The target is a CipC-like antibiotic response protein from leotiomyceta.

Target sequence: MGFWDKNEDKYQQVYENDNFEENKSSFGHELIAGGAAFAGFKAFEDHQRKEGKPVSHQFAKELLAGFAGAEVDKLAETKGEDWFDREKAQHEAKKQAEHMYDEHYVNGQGANQYDPNQYGRPEHFDRRGW

Starting antibody Fv, with heavy (HC) and light (LC) chains each numbered sequentially: VH: EVKLLESGGGLVKPGGSLKLSCTASGITLGGARTSWVRQIPEKRLEWVASITGVGFPTYPDSVAGRFTISRDNVRNILYLQMSSLRSEDTALYYCARGVSLRYWGQGTLVTVSS VL: DIVMTQAAFSNPVTLGTSASISCRSTKSVDLFFLSGLLYWYLQKPGQSPQLLIYQTSNRASGVPNRFSSSGSGTDFTLRISRVEAEDVGVYYCAQEDLLIYTFGGGTKLEIK

Computed backbone of the complex, before any changes:
Amino acid sequence: MGFWDKNEDKYQQVYENDNFEENKSSFGHELIAGGAAFAGFKAFEDHQRKEGKPVSHQFAKELLAGFAGAEVDKLAETKGEDWFDREKAQHEAKKQAEHMYDEHYVNGQGANQYDPNQYGRPEHFDRRGW
Amino acid sequence: EVKLLESGGGLVKPGGSLKLSCTASGITLGGARTSWVRQIPEKRLEWVASITGVGFPTYPDSVAGRFTISRDNVRNILYLQMSSLRSEDTALYYCARGVSLRYWGQGTLVTVSS
Amino acid sequence: DIVMTQAAFSNPVTLGTSASISCRSTKSVDLFFLSGLLYWYLQKPGQSPQLLIYQTSNRASGVPNRFSSSGSGTDFTLRISRVEAEDVGVYYCAQEDLLIYTFGGGTKLEIK
């Protein structure tokens, strides 16, 4: 199971959890980070595909890390105060999102840069109706 | 007690520059989204910059390229560097902490006038 | 671009009765993705805005339970039961989406 499938599963456990209140105390920063990386990647794609411009992998990954970190921030605030280790989750979410980027664009597409006109977004979002 | 205190406002001519500061006590700014929001008296609030907990900055088109947000996590200070100022940038500038904009300062007034 | 719409004034209310303030957005809230989340703020005369409701329906710490938010999709209502004199001010809705904040124009609560 690659980074995309693993982090989609974590997104499902965190964001789509019917028993969220009962299970929140068992959520570690790695579970939070994987879910946030998946959700943050979606936000990154929405943002960048509106722009339509090619950018370097380095620039794309910096933006992606920003969006993944922003998802951690939103999750931390769902209870009014932080309920998980925000700094560890932010660090891990950045790493997971960068792994997902490499898996899809660098390794899977052989891309030399992020180019929304040449490369389709990850199919995982289409399968969710996103 | 959480306190955010803005400073650095003042009178500046069009085309000029100004650097605003927001000093936080009782709460850390590092690791959280922090933002600048401005308000023309009796008018709506307008978001003008944010920096995420990991340091990623965002801006609306109205200020992009003219304003730069930054945060010194060691000193616990948020900054807004403003350049190429216009009369429409005249406003009370608030700093705020959190995605929810939970904590606000009292604002610092920027007046851009010839 | 997101547009958020509020009426400039509420219907005047008598102290101790209920008030409702409406907010409409062109971007739908999605709680499963945490996108387009709605926030409510009160700005009392001469003060900074203060958070009332975060992430669409949650009361901020210290906010009395007579404040509540309802609605979904693009249409939202802030309800204030048993309005008190200290509730006077301007109420703003705001939406956060893709790291962008958009504020409504504000609704002034008037008391008879």
């Amino acid at each position: 199971m690659g980074f995309w499938d693993k982090n989609e599963d974590k997104y499902q456990q965190v964001y789509e959890n019917d028993n969220f209140e009962e299970n929140k105390s068992s959520f570690g920063h790695e579970l939070i980070a994987g879910g946030a990386a998946f959700a943050g990647f979606k936000a990154f794609e929405d943002h960048q595909r509106k722009e339509g411009k090619p950018v370097s992998h380095q620039f794309a990954k910096e933006l992606l890390a920003g969006f993944a970190g922003a998802e951690v921030d939103k999750l931390a605030e769902t209870k009014g105060e932080d309920w998980f280790d925000r700094e560890k989750a932010q660090h891990e979410a950045k790493k997971q999102a960068e792994h997902m980027y490499d898996e899809h664009y660098v390794n899977g597409q052989g891309a030399n840069q992020y180019d929304p006109n040449q490369y389709g977004r990850p199919e995982h979002f289409d399968r969710r109706g996103w | 007690e959480v306190k955010l205190l803005e400073s650095g406002g003042g009178l500046v001519k069009p085309g000029g520059s100004l650097k605003l500061s927001c000093t936080a006590s009782g709460i850390t700014l590092g690791g959280a989204r922090t933002s600048w929001v401005r308000q023309i008296p009796e008018k709506r609030l307008e978001w003008v910059a944010s920096i995420t907990g990991v340091g990623f900055p965002t801006y609306p088109d109205s200020v992009a390229g003219r304003f730069t947000i930054s945060r010194d996590n060691v000193r616990n200070i948020l900054y807004l560097q403003m350049s190429s100022l216009r009369s429409e940038d005249t406003a009370l500038y608030y700093c705020a902490r959190g995605v929810s904009l939970r904590y606000w300062g009292q604002g610092t007034l920027v007046t851009v006038s010839s | 671009d997101i547009v958020m719409t509020q009426a400039a004034f509420s219907n005047p209310v008598t102290l101790g009765t209920s008030a409702s303030i409406s907010c409409r957005s062109t971007k739908s809230v999605d709680l499963f993705f945490l996108s387009g989340l709605l926030y409510w703020y009160l700005q009392k005369p001469g003060q900074s805005p203060q958070l009332l409701i975060y992430q669409t329906s949650n009361r901020a710490s210290g906010v009395p339970n007579r404040f509540s938010s309802s609605g979904s999709g693009t249409d939202f209502t802030l309800r204030i039961s048993r309005v008190e004199a200290e509730d006077v001010g301007v109420y703003y809705c705001a939406q956060e989406d893709l790291l962008i904040y958009t504020f409504g124009g504000g609704t002034k609560l008037e008391i008879k």

All structures here are predictions, and every effect on binding is computed from them rather than measured.

## Candidate 1

HC V54I makes no appreciable predicted difference, so the starting design remains the baseline. In CDR-H2, the valine rests against target G69 and Q90, whereas isoleucine only grazes target A65, G66 and Q90. The extra carbon appears to be tolerated without finding a snug fit.

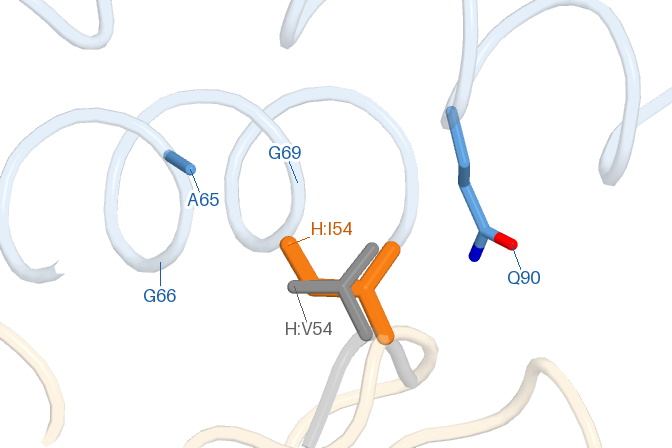
HC V54I near target A65, G66, G69 and Q90, with the old side chain gray, the new one orange and target residues blue. Here and below, any dashes link polar atoms that lie close in one sampled model; the description keeps to bonds found in a majority of the models.

## Candidate 2

HC G31N gives a predicted gain and becomes the baseline. The CDR-H1 glycine offers only backbone hydrogen bonds to target R86 and Q90. Asparagine keeps these and also lies against R86 and E87. A neutral, polar side chain plausibly suits this helical patch, where opposite charges sit side by side.

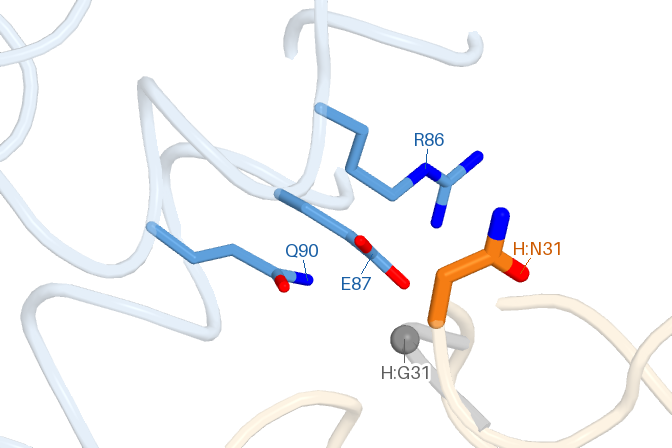
HC G31N with target R86, E87 and Q90.

## Candidate 3

HC G53K with LC Y54S produces a large predicted loss. HC G53, in CDR-H2, gives up its backbone hydrogen bond to target D73, and the lysine presses against the similarly positive R86. The framework residue LC Y54 lies against target T78 and G80 and hydrogen-bonds to the G80 backbone, while serine makes no lasting contact.

The binder shifts, gaining some contacts but losing others, including the bond from HC N31 to target Q90. Either charge repulsion or the missing ring could be responsible.

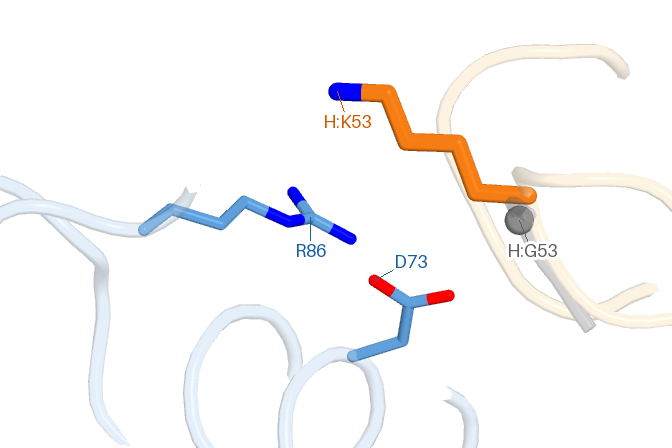
HC G53K with target D73 and R86, the old binder laid onto the new pose.

## Candidate 4

Combining HC N31D and LC L34W brings a predicted loss. The aspartate loses the asparagine's contacts with target R86, E87 and Q90 and sits near another acid, target D82. In CDR-L1, tryptophan preserves the leucine's contacts with target Y15, L75 and T78, but neither its packing nor its backbone hydrogen bond with K74. Both an ill-placed charge and excess bulk are plausible causes.

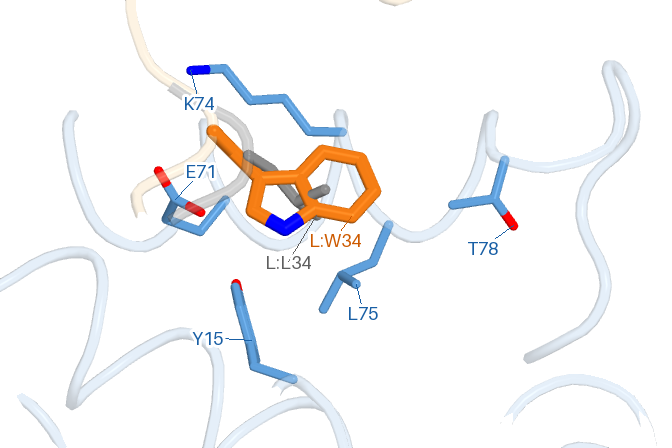
LC L34W among target Y15, E71, K74, L75 and T78.

## Candidate 5

For HC G53I with LC F33N, the predicted loss is large. The complex cannot be modelled reliably, so the new contacts are unknown. In the baseline, HC G53 bonds to target D73 through its backbone, and LC F33, in CDR-L1, leans on target W130. Isoleucine may crowd a close backbone approach, and asparagine would be a poor partner for the tryptophan ring.

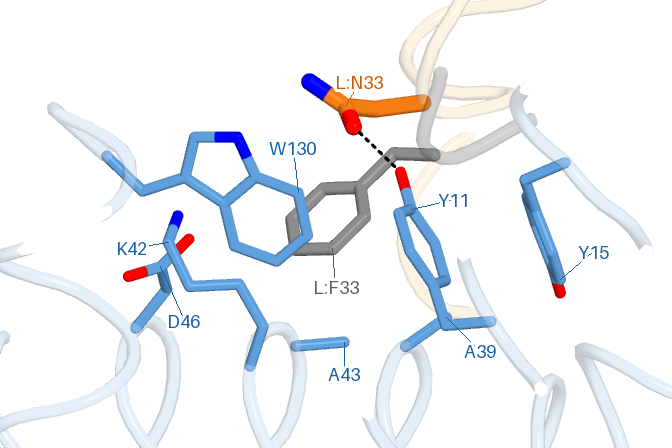
LC F33N with target Y11, Y15, A39, K42, A43, D46 and W130.

## Candidate 6

HC T52K alone causes a large predicted loss, again without a dependable binding pose. The CDR-H2 threonine makes only light contact with target G66, A70 and D73. Lysine might seem a good partner for D73, but there is probably too little room for a long, charged side chain against this helix face.

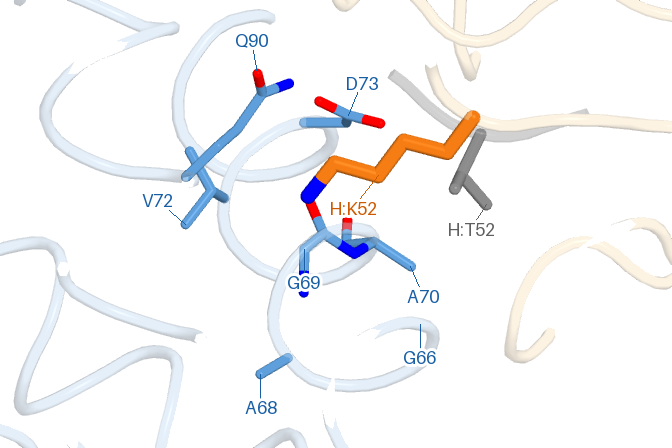
HC T52K laid onto the earlier pose, near target G66, G69, A70 and D73.

## Candidate 7

The pair HC R33A and HC G98L results in a large predicted loss. The CDR-H1 arginine brushes target A70, D73 and R86, while alanine only just reaches D73. In CDR-H3, leucine settles against target E77, which the glycine hardly meets.

LC Q55 gains a hydrogen bond to target T78, but LC Y54 loses its bond to G80, LC L99 leaves F67 and HC V54 leaves G69. The pair seems to unsettle both chains, though neither substitution can be singled out.

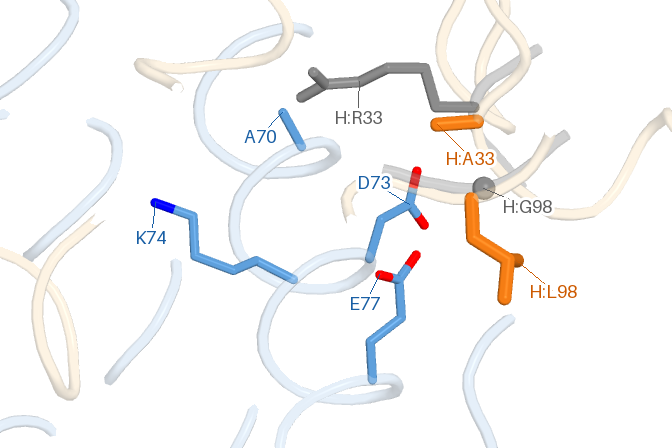
HC R33A and HC G98L with target A70, D73, K74 and E77.

## Candidate 8

HC V99I leads to a large predicted loss. Like the valine, isoleucine nestles against target D73, K74 and E77 and makes a backbone hydrogen bond to E77, so its own contacts do not explain the result. Elsewhere HC F56 picks up target E62, but HC G53 loses its bond to D73, and HC V54 and LC Q55 lose packing. One added carbon at this CDR-H3 site may be enough to nudge neighboring loops out of place.

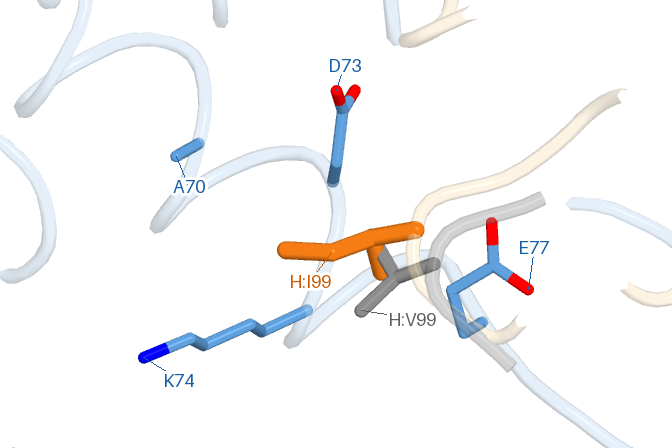
HC V99I against target A70, D73, K74 and E77.

## Candidate 9

A large predicted loss follows from HC N31K with LC Y54R. The lysine retains contact with target E87 and the backbone bond to Q90, but lets go of R86, perhaps because both are positive. The arginine hydrogen-bonds to the backbone of target E77 and T78, replacing the tyrosine's packing and its bond to G80. These new bonds apparently do not offset what the pair gives up.

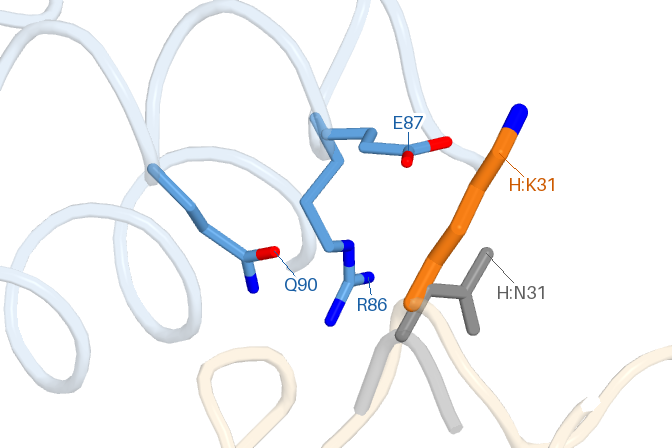
HC N31K with target R86, E87 and Q90.

## Candidate 10

HC G98D yields a predicted gain and is carried forward alongside HC N31. Where glycine skims target E77, aspartate makes firm contact, although this brings like charges together. The contacts do not fully explain the gain. Added packing alone seems insufficient, since leucine also supplied it in candidate 7, albeit with another substitution. The short, polar side chain may help shape CDR-H3.

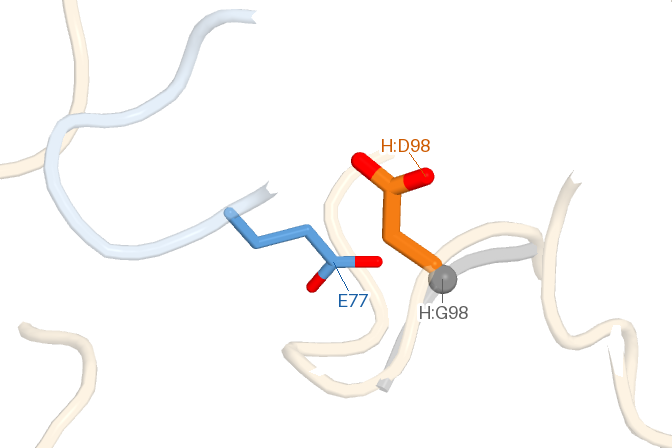
HC G98D beside target E77.

## Candidate 11

HC A32S together with the reversion HC D98G comes out as a predicted loss. In CDR-H1, serine turns the alanine's slight contact with target R86 into a hydrogen bond, while glycine surrenders the packing against target E77. As the reversion undoes the previous gain, it is the likelier cause, and the new bond does not compensate.

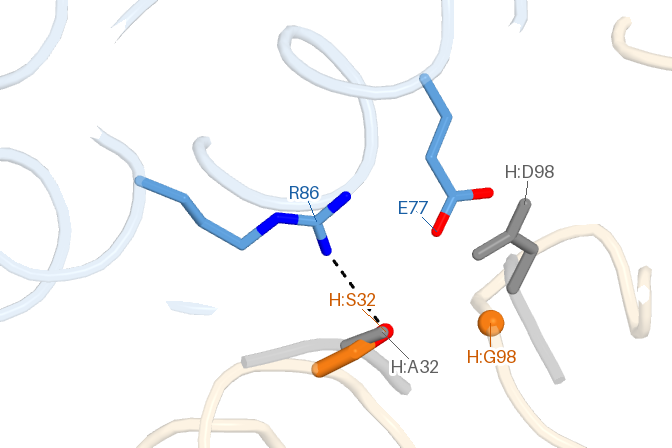
HC A32S and HC D98G with target E77 and R86.

## Candidate 12

With HC R33F and LC F33M there is a predicted gain, and both enter the baseline. HC F33 touches target A70 and D73 only lightly, much as the arginine did. LC M33 keeps the old ring's contact with target W130 and extends to Y11, A39 and K42. LC L98 also gains target H47, while HC N31 stops packing against R86.

Flexible, nonpolar methionine may fit this patch better than a rigid ring, but the HC substitution could contribute too.

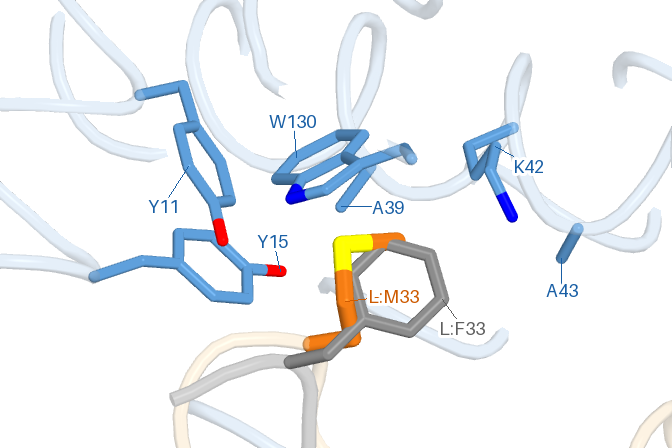
LC F33M among target Y11, Y15, A39, K42, A43 and W130.

## Candidate 13

LC N58Y plus LC L98R leaves predicted binding essentially unchanged, and the baseline stands. In CDR-L2, tyrosine is as marginal a neighbor of target T78 as asparagine was. In CDR-L3, arginine keeps the leucine's contacts with target A43 and D46 but drops H47 and F67. Its positive charge near D46 might balance the lost packing, though no salt bridge appears.

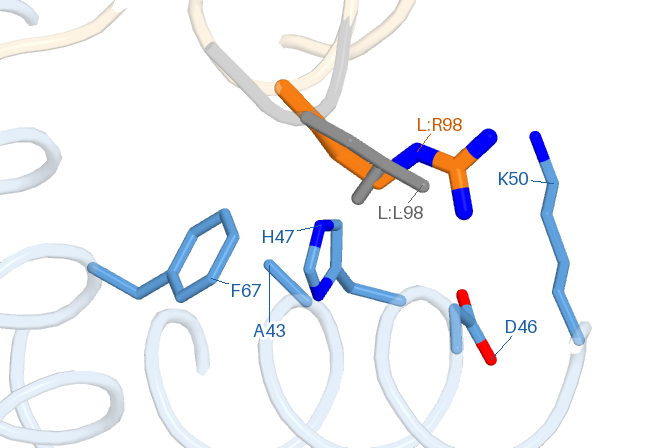
LC L98R with target A43, D46, H47, K50 and F67.

## Candidate 14

HC V54L and LC L34I deliver a predicted gain, making this the new baseline. HC L54 rests on target Q90, as the valine did. LC I34 keeps the backbone bond to target K74, but its side chain moves from Y15, K74 and L75 to A39, K42 and W130, taking over that patch from LC M33. LC L99 also gains target A70.

The rearranged CDR-L1 may seat the light chain better, although the effects of the two substitutions cannot be separated.

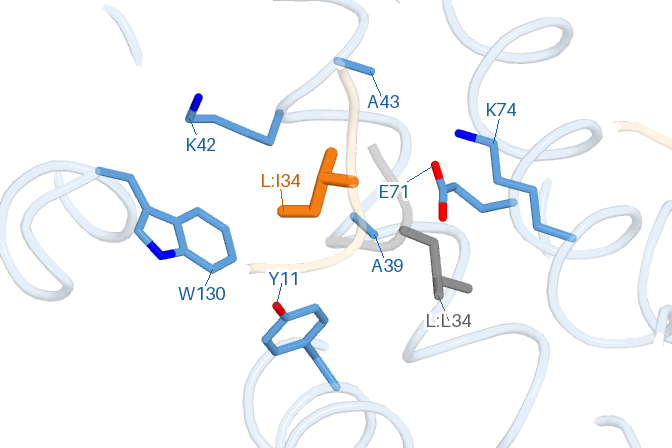
LC L34I with target Y11, A39, K42, A43, E71, K74 and W130.

## Candidate 15

HC R102N is about neutral in the predictions and is not kept. The CDR-H3 arginine has only a glancing contact with target E77, and asparagine has no persistent partner. HC R97 gains a salt bridge to target E81 and HC N31 a backbone bond to R86, while HC V99 loses packing on D73. These changes may roughly cancel.

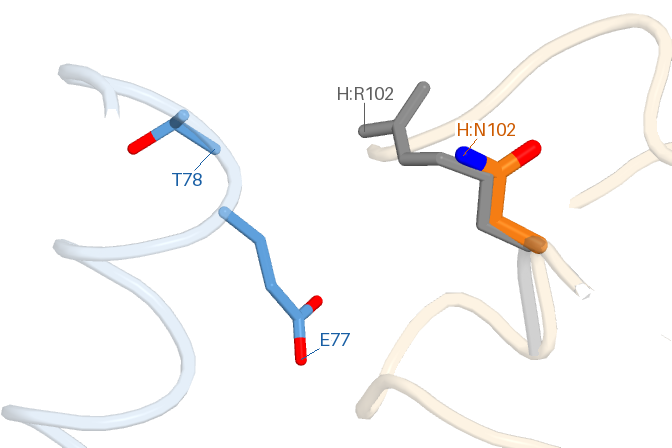
HC R102N near target E77 and T78.

## What the predictions favor

The best design is candidate 14, a large predicted gain over the start with a confidently modelled interface. It carries HC G31N, R33F, V54L and G98D, and LC F33M and L34I.

Final sequence: VH: EVKLLESGGGLVKPGGSLKLSCTASGITLGNAFTSWVRQIPEKRLEWVASITGLGFPTYPDSVAGRFTISRDNVRNILYLQMSSLRSEDTALYYCARDVSLRYWGQGTLVTVSS VL: DIVMTQAAFSNPVTLGTSASISCRSTKSVDLFMISGLLYWYLQKPGQSPQLLIYQTSNRASGVPNRFSSSGSGTDFTLRISRVEAEDVGVYYCAQEDLLIYTFGGGTKLEIK

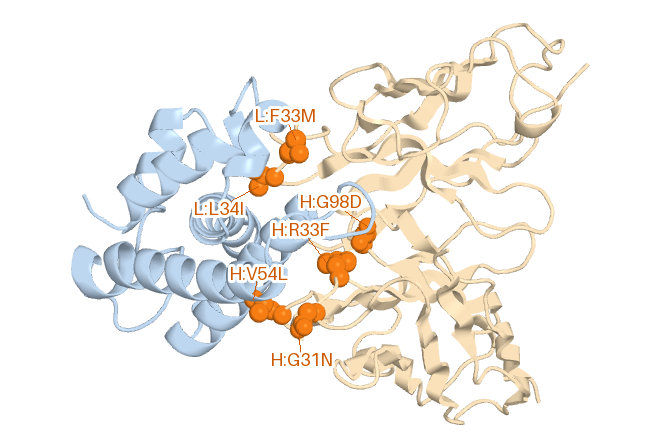
The final complex, with the target pale blue, the binder pale orange and side chains that differ from the start as orange spheres.

The predictions favor a close fit around target D73, K74 and E77. Backbone hydrogen bonds reach these from HC G53, LC I34, and HC V99 and S100, and LC E96 forms a salt bridge with K74. Small side chains seem to suit this region: threonine at HC 52, glycine at HC 53, aspartate at HC 98 and valine at HC 99. Near target Q90, the preference is for neutral asparagine at HC 31 and an aliphatic residue at HC 54.

Nonpolar side chains supply most of the remaining contact. HC F33 meets target D73, HC F56 covers L63 and G66, and LC I34, next to LC M33, covers A39, K42 and W130. LC L98 and L99 spread over target A43, D46, H47, F67 and A70, although arginine appears tolerable at LC 98.

The clearest substitutions to avoid are lysine at HC 52 and isoleucine at HC 99, each a large predicted loss alone. Evidence from paired substitutions also argues, less firmly, against bulk at HC 53, charge at HC 31, alanine at HC 33, leucine at HC 98, asparagine at LC 33, tryptophan at LC 34 and replacing LC Y54.